# An antibody Fv against a Salmonella alpha amylase C-terminal domain-containing protein

The target is an alpha amylase C-terminal domain-containing protein from Salmonella enterica.

Target sequence, possibly a single domain of the protein: SNCIAFSRSGTEENPGCVVVLSNGDDGEKTLLLGDNYANKTWRDFLGNRNEHVVTNDQGEATFFCNAGSVSVWVIEDV

Starting Fv, numbered sequentially along each chain: VH: EVQLQESGAELMKPGASVKISCKATGYSFGIGFSEWIKQRPGHSLEWIGEIHTLFGSKYYNEKVKGKVTFTADASSNTAYMQLSSLTSEDSAVYYCARSFRGYVYWGQGTTLTVSS VL: DIELTQSPATLSVTPGDSVSLSCRASQSILIVLHWYQQKSHESPRLLIKYADKLHSGIPSRFSGSGSGTDFTLSINSVETEDFGVYFCQQILIAPYTFGGGTKLDIK

Predicted starting complex, target first:
Amino acid sequence: SNCIAFSRSGTEENPGCVVVLSNGDDGEKTLLLGDNYANKTWRDFLGNRNEHVVTNDQGEATFFCNAGSVSVWVIEDV
Amino acid sequence: EVQLQESGAELMKPGASVKISCKATGYSFGIGFSEWIKQRPGHSLEWIGEIHTLFGSKYYNEKVKGKVTFTADASSNTAYMQLSSLTSEDSAVYYCARSFRGYVYWGQGTTLTVSS
Amino acid sequence: DIELTQSPATLSVTPGDSVSLSCRASQSILIVLHWYQQKSHESPRLLIKYADKLHSGIPSRFSGSGSGTDFTLSINSVETEDFGVYFCQQILIAPYTFGGGTKLDIK
């Protein structure tokens, strides 16, 4: 596929992040991050995406990436 | 403690340009978004847009396209908003704001008066 | 753009009353809404973040509720220091629009 995503677990002081990359068209990936990441609001740290993402009760959400680009999602409601 | 210091009040003529600054102290300003908000007397708050002070990503409210230009200098922890072709409709208080670790910090506001 | 409609436009109350202020979004903004208080000649002050999370240092008489399109700011036992204008702001997707405000007048 032309789109991949991965996550990194965080700590109290350094919350985790989600990275989405595409070498083709606009991309998206749905990740299940677990209960520790439920109901969190995330923003693309780079500013390539202008929406926020909210993980559900199970820590699941869909994260987006622009064509040929990268987005780096970090938690903002800490 | 984070503080946002805006440049002083401005009295300008129609047609001129002005550049408002917003300097952050207390944390590294080079990582994050500087937000800009306009408030005319007796009116609500209007979101103008934002700039990522390190990566330079920008978003302008469509209503201000062509009027406003954002720049930033990460080394001085300062964001700038330039307004061009001033009219009386640009008379307002302009705030800068920034979100950091669950806090929202606001500058004290810059009063711009455009008068012929 | 996502429109936020605040009601009522003005609310006059006696200190000690409890009040609720409404913010309605034109489309779902999930929980991504902040409430601010602005007193005369001051910068806005964050009260509630992400619909229902009380910001540090804000008195517990303030609370927020709602999700989706309907949000409420509640003030339990209004004090004289609470008069001013209250704004909601959605931050789900740019432009991060504000509501028109509710003016709280203390009788």
């Amino acid at each position: 596929s032309n789109c991949i995503a991965f996550s990194r677990s965080g700590t109290e002081e350094n919350p985790g992040c989600v990275v989405v990359l595409s070498n083709g068209d606009d991309g998206e990936k749905t990740l299940l991050l677990g209960d520790n990441y439920a109901n969190k609001t995330w923003r693309d740290f780079l500013g390539n995406r202008n929406e926020h993402v909210v993980t559900n009760d199970q820590g699941e959400a869909t994260f987006f990436c622009n064509a040929g680009s990268v987005s780096v999602w970090v938690i903002e409601d800490v | 403690e984070v503080q946002l210091q805006e440049s002083g009040a401005e009295l300008m003529k129609p047609g001129a340009s002005v550049k408002i600054s917003c300097k952050a102290t207390g944390y590294s300003f080079g990582i994050g978004f500087s937000e800009w908000i306009k408030q005319r007397p007796g009116h609500s708050l209007e979101w103008i847009g934002e700039i990522h002070t390190l990566f330079g990503s920008k978003y302008y409210n469509e209503k201000v396209k062509g009027k406003v230009t954002f720049t930033a200098d990460a080394s001085s922890n300062t964001a700038y908003m330039q307004l061009s072709s001033l009219t009386s409709e640009d008379s307002a208080v302009y705030y800068c704001a920034r979100s950091f670790r669950g806090y929202v910090y606001w500058g004290q506001g810059t009063t711009l008066t455009v008068s012929s | 753009d996502i429109e936020l409609t605040q009601s009522p436009a003005t609310l006059s109350v006696t200190p000690g009353d409890s009040v609720s202020l409404s913010c309605r979004a034109s489309q779902s903004i999930l929980i991504v809404l902040h409430w601010y208080q602005q007193k005369s000649h001051e910068s806005p002050r964050l009260l509630i973040k992400y619909a229902d999370k009380l910001h540090s240092g804000i008195p517990s008489r303030f609370s927020g509720s709602g999700s989706g399109t309907d949000f409420t700011l509640s003030i339990n036992s209004v004090e004289t220091e609470d008069f001013g204008v209250y704004f909601c702001q959605q931050i789900l997707i740019a432009p991060y629009t504000f509501g028109g405000g509710t003016k709280l007048d203390i009788k």

All structures and outcomes here are computed predictions, untested by experiment.

## Heavy-chain CDR-H2 and the light-chain loops

The first design carries heavy-chain S57→N. The serine hydrogen-bonds to the backbone of target L46 and rests against G47. With this substitution, predicted binding stays flat. The asparagine still meets target G47 but loses the hydrogen bond, and the starting design remains the reference for comparison.

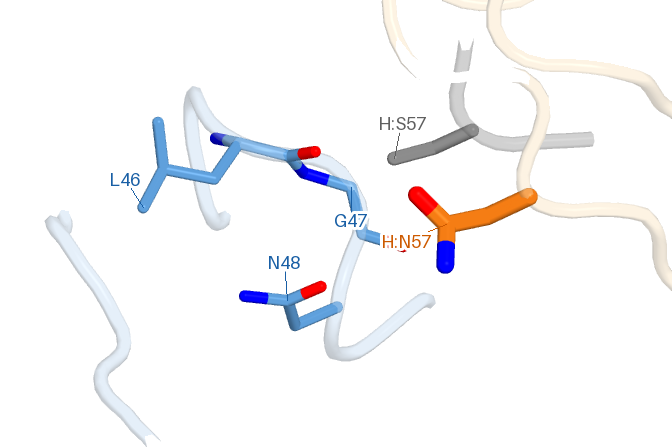
Heavy-chain S57→N beside target L46, G47 and N48, with the old side chain gray, the new one orange and target residues blue. Dashes in these pictures mark polar contacts in a single prediction; the description keeps to bonds found in a majority of the models.

Next, heavy-chain S57→N comes with light-chain I31→K/I93→K, replacing isoleucines that touch target V54 and E51, respectively. Modelled in complex, this variant is seemingly a stronger binder, and it becomes the reference. The asparagine now hydrogen-bonds to target N48 and the G47 backbone, while neither lysine holds a steady contact. Since S57→N alone is neutral, the lysines probably contribute, though the contacts do not show how.

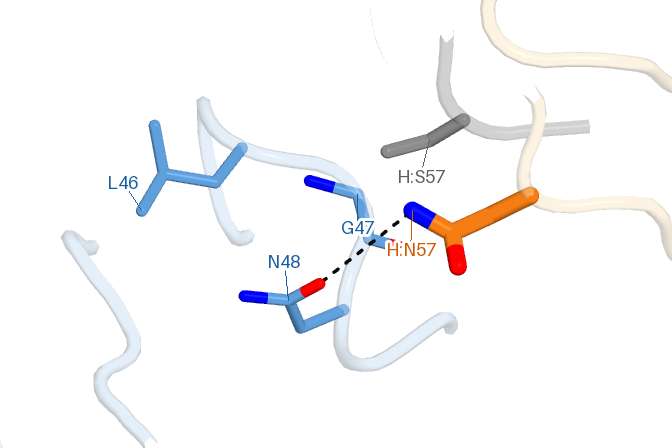
Heavy-chain S57→N with target L46, G47 and N48.

Heavy-chain N57→W with light-chain L30→H replaces that hydrogen-bonding asparagine and a leucine lying against target V54. The pair sharply reduces predicted affinity, and the Fv can no longer be placed reliably. Tryptophan may be too bulky beside target G47, but the histidine could also be responsible.

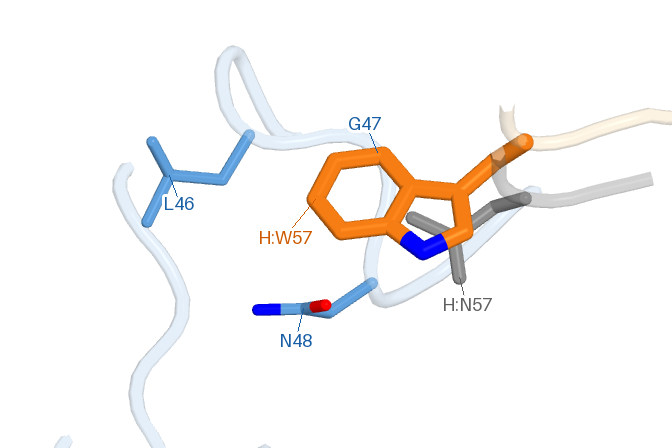
Heavy-chain N57→W near target L46, G47 and N48.

Light-chain V32→Y/I91→V changes a valine that grazes target T41 and V54, and an isoleucine whose backbone hydrogen-bonds to target H52. This design is predicted to perform far worse than the reference and has no dependable binding orientation. Crowding by the tyrosine is plausible, although neither substitution is tested alone.

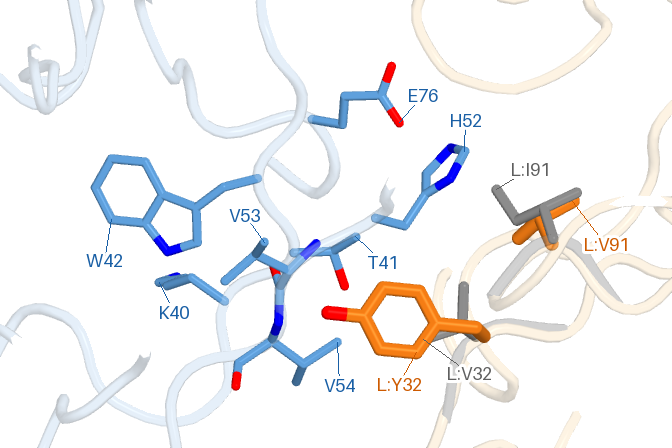
Light-chain V32→Y/I91→V laid onto the earlier design's pose, near target T41, H52 and V54.

Heavy-chain Y59→W is paired with light-chain I29→V. The tyrosine hydrogen-bonds to the backbone of target G47 and N48 and touches N50, while the isoleucine has no stable contact. After these substitutions the Fv is expected to bind tighter, making this the new reference. The tryptophan lies against target R49 and N50, where its broader ring may fit better. Further off, target D77 gains a backbone hydrogen bond with heavy-chain G102 and a salt bridge with light-chain K49, though heavy-chain E35 loses its bridge to target R43. Either substitution could contribute.

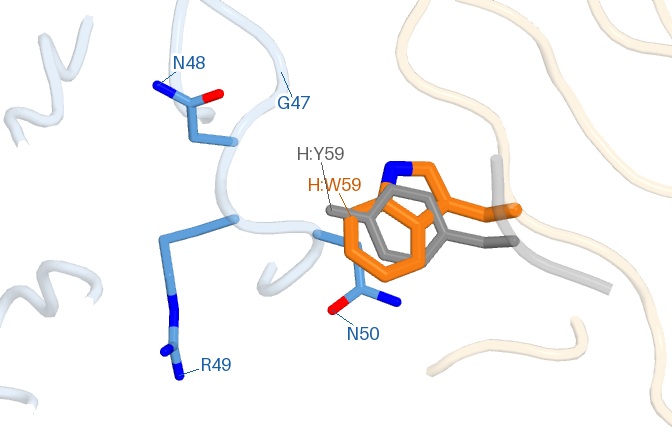
Heavy-chain Y59→W along target G47, N48, R49 and N50.

Heavy-chain W59→Y takes the indole off target R49 and N50, while light-chain L30→N/L92→I replaces one leucine against target V54 and another skimming H52 and V54. With all three applied, predicted binding goes down. The tyrosine recovers its backbone hydrogen bonds, but the newly acquired links to target D77 disappear. This fits a preference for tryptophan, with the light-chain changes clouding the comparison.

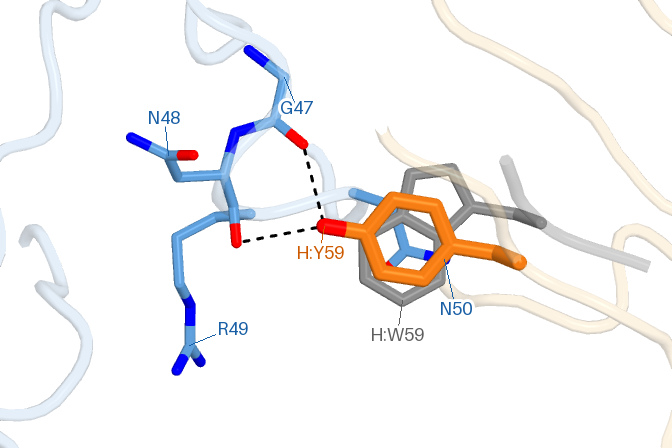
Heavy-chain W59→Y along target G47, N48, R49 and N50.

## CDR-H3 and the target's C-terminal tail

In heavy-chain Y103→F with light-chain I91→A, the original tyrosine only brushes target V78, whereas the isoleucine both leans on target H52 and hydrogen-bonds to it through the backbone. The modelled variant looks like a much weaker binder. Alanine keeps the hydrogen bond but loses the packing, the phenylalanine makes no steady contact, and polar links to target E76 and D77 drop out. Lost bulk beside target H52 may be part of the cost.

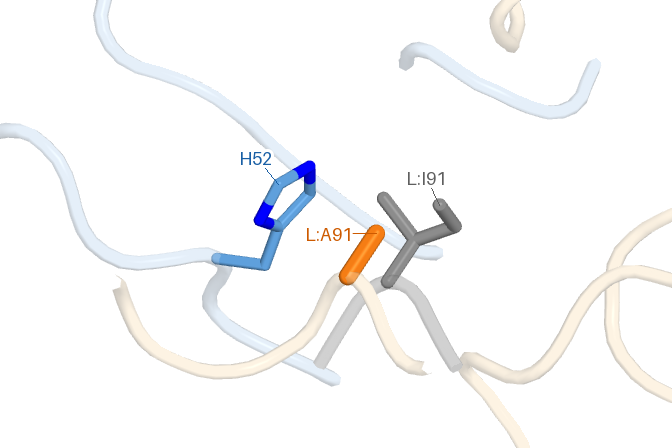
Light-chain I91→A beside target H52.

Heavy-chain F55→Y/R101→H with light-chain H34→I alters a phenylalanine on target L46, an arginine just reaching target D77 and a histidine against target V78. Together they reduce computed affinity. The tyrosine retains target L46, but the other two new residues make no lasting contact, suggesting a looser hold on the tail.

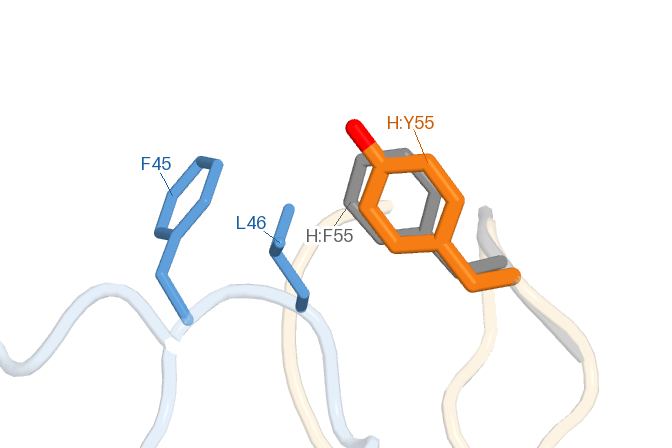
Heavy-chain F55→Y with target F45 and L46.

## Around target R43 and F45

Heavy-chain F33→D, made alone, removes a ring that sits against target R43 and G47. The design is predicted to fare far worse than the reference, with no trustworthy placement on the target. An acid near arginine might look attractive, but heavy-chain E50 already supplies one, and the ring's packing surface is probably worth more than extra charge.

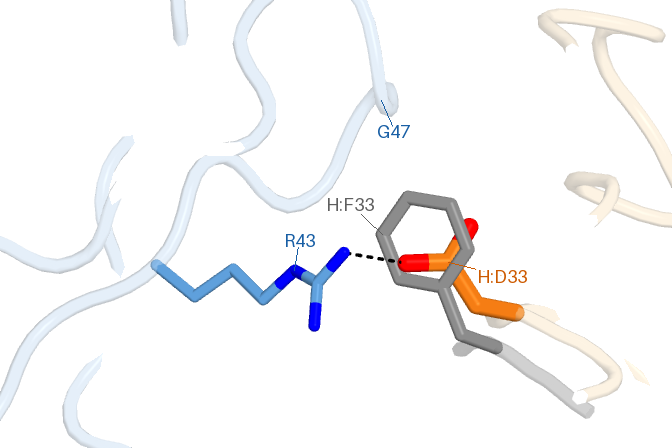
Heavy-chain F33→D with target R43 and G47.

Heavy-chain I31→F comes with light-chain K49→N. The isoleucine touches target F45; the framework lysine forms a salt bridge with target D77 and both contacts V78 and hydrogen-bonds to its backbone. After the change, the Fv is expected to bind more loosely. Neither new residue engages the target steadily, and light-chain K53 taking over the salt bridge apparently does not compensate.

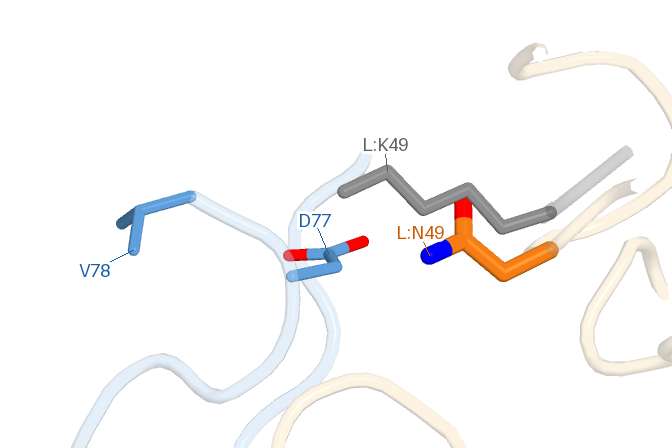
Light-chain K49→N beside target D77 and V78.

Heavy-chain E50→Q/H52→T replaces a glutamate salt-bridged to target R43 and a histidine hydrogen-bonded to the backbone of target F45. If both are applied, predicted binding stays about level, and the reference is kept. The glutamine hydrogen-bonds to target R43, and the threonine to the backbone of target L46. Heavy-chain E35 and S99 also engage that arginine, which may offset the lost charge.

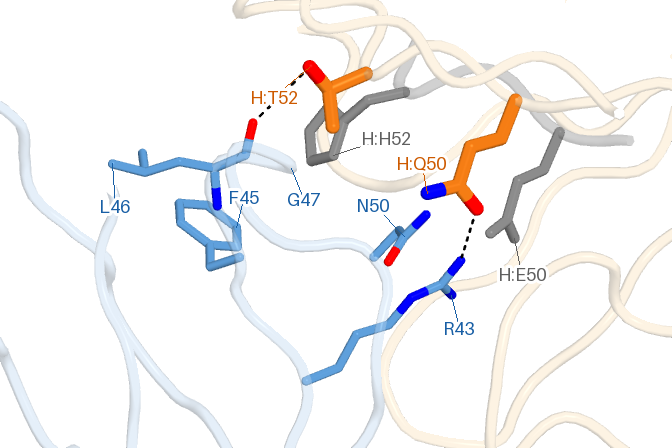
Heavy-chain E50→Q/H52→T among target R43, F45, L46, G47 and N50.

Heavy-chain H52→N/G102→T is combined with light-chain Y96→L. The histidine and glycine bond to the target backbone at F45 and D77, respectively, and the tyrosine hydrogen-bonds to target R43, H52 and the N50 backbone. In the modelled complex this is seemingly a far weaker binder, and its pose shifts. The asparagine preserves the bond to target F45, but the threonine and leucine lose steady contact, making them the likelier causes.

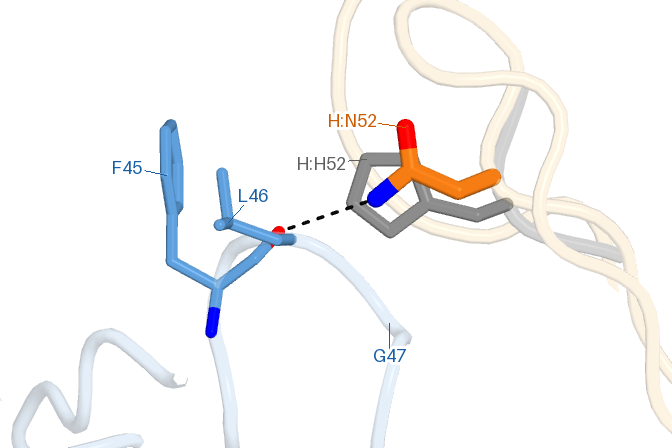
Heavy-chain H52→N near target F45, L46 and G47.

Heavy-chain F33→L with light-chain I91→L/L92→I exchanges the ring on target R43 and G47, the isoleucine on target H52 and the leucine grazing target H52 and V54. These substitutions greatly reduce predicted affinity and leave the binding orientation uncertain. As with heavy-chain F33→D, losing the aromatic ring may matter, though here the light chain changes too.

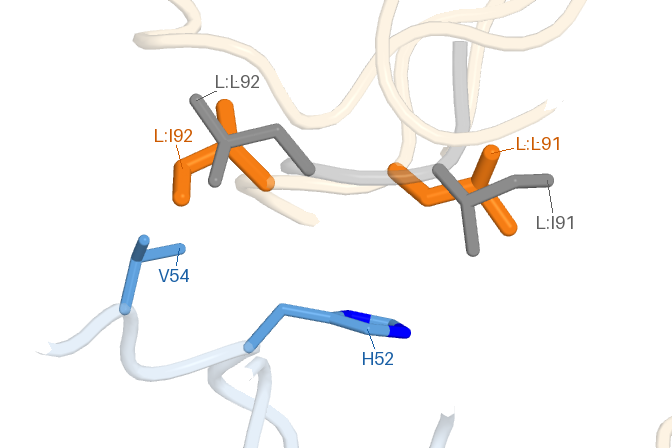
Light-chain I91→L/L92→I with target H52 and V54.

## The CDR-H2 tip and target L46

Heavy-chain F55→I changes only the phenylalanine resting on target L46. This design is predicted to outperform the reference and replaces it. The isoleucine merely brushes target L46 and N48, but its neighbours rearrange. Heavy-chain F29 takes over from I31 against target F45, heavy-chain F33 trades target G47 for N50, and heavy-chain E35 regains its salt bridge with target R43. The smaller side chain may let the surrounding loops settle better.

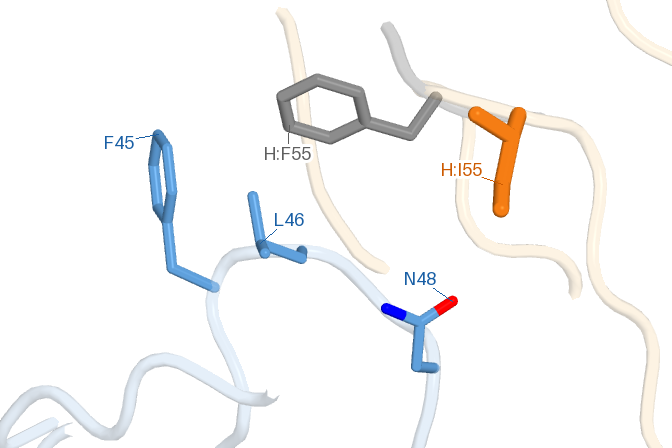
Heavy-chain F55→I beside target F45, L46 and N48.

Heavy-chain I55→F/R101→L with light-chain A94→G changes residues making only glancing contacts: the isoleucine with target L46 and N48, the arginine with target E13, E76 and V78, and the alanine with target N50. Afterwards the Fv is expected to bind much more loosely. The phenylalanine settles against target F45 and L46, and the preceding rearrangement reverses. The leucine skims the target's tail, with no positive charge to offer its acidic residues.

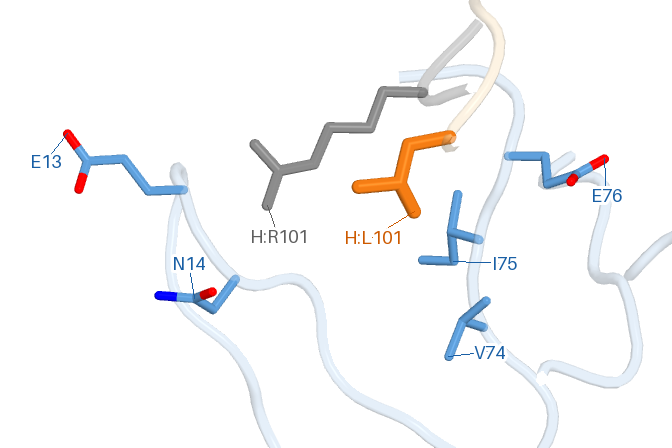
Heavy-chain R101→L near target E13, N14, V74, I75 and E76.

Heavy-chain I55→F with light-chain A94→G alters the same slight contacts with target L46, N48 and N50, leaving heavy-chain R101 in place. With this pair, predicted binding goes down. The phenylalanine again meets target F45 and L46, heavy-chain F29 leaves target F45, and the glycine just reaches target N50. The decline is smaller than in the preceding design, suggesting that the arginine helps, perhaps electrostatically.

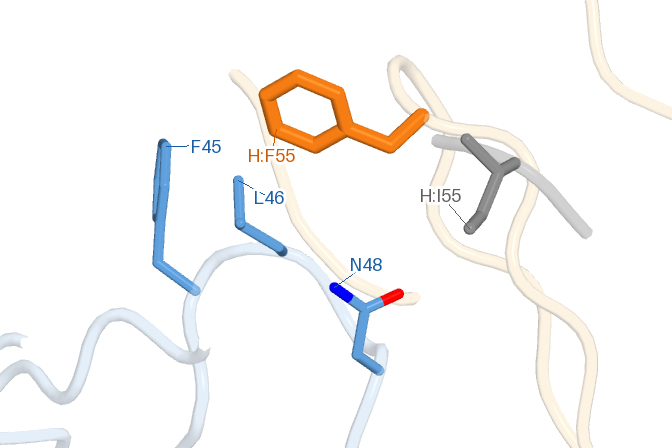
Heavy-chain I55→F beside target F45, L46 and N48.

## The whole interface

The best design overall carries heavy-chain F55→I/S57→N/Y59→W and light-chain I29→V/I31→K/I93→K. It is predicted to bind far better than the start, with moderate confidence in the modelled interface.

Its sequence: VH: EVQLQESGAELMKPGASVKISCKATGYSFGIGFSEWIKQRPGHSLEWIGEIHTLIGNKWYNEKVKGKVTFTADASSNTAYMQLSSLTSEDSAVYYCARSFRGYVYWGQGTTLTVSS VL: DIELTQSPATLSVTPGDSVSLSCRASQSVLKVLHWYQQKSHESPRLLIKYADKLHSGIPSRFSGSGSGTDFTLSINSVETEDFGVYFCQQILKAPYTFGGGTKLDIK

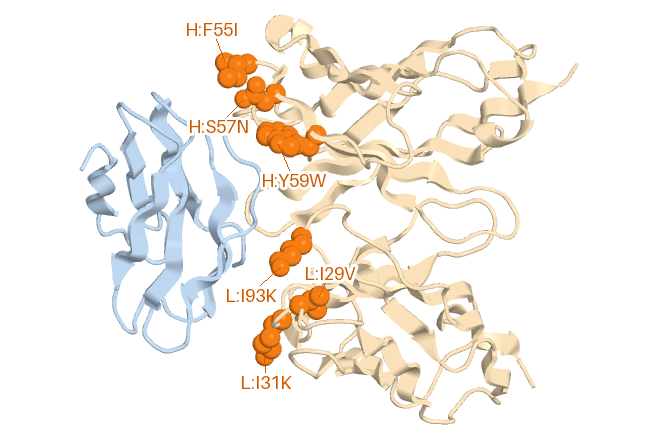
The final complex, with the target pale blue, the binder pale orange and side chains that differ from the start as orange spheres.

The predictions favor a binder built around target R43 and H52. Target R43 is best served by an aromatic ring at heavy-chain 33 and polar partners at heavy-chain 35 and 50, both glutamates here, though glutamine at 50 is tolerated alongside H52→T. Light-chain Y96 links target R43, N50 and H52, while light-chain I91 supplies branched bulk against that histidine.

Along the target's F45 to N50 loop, the favored heavy-chain residues are a hydrogen-bonding side chain at 52, isoleucine over phenylalanine at 55, a small polar residue at 57 and probably tryptophan at 59. The acidic tail appears to suit heavy-chain G102 and nearby positive charges, such as heavy-chain R101 and light-chain K49 and K53.

The clearest thing to avoid is aspartate in place of heavy-chain F33. Combined substitutions also argue, less directly, against large rings at heavy-chain 57 or light-chain 32, and against replacing heavy-chain R101 or light-chain I91 and Y96.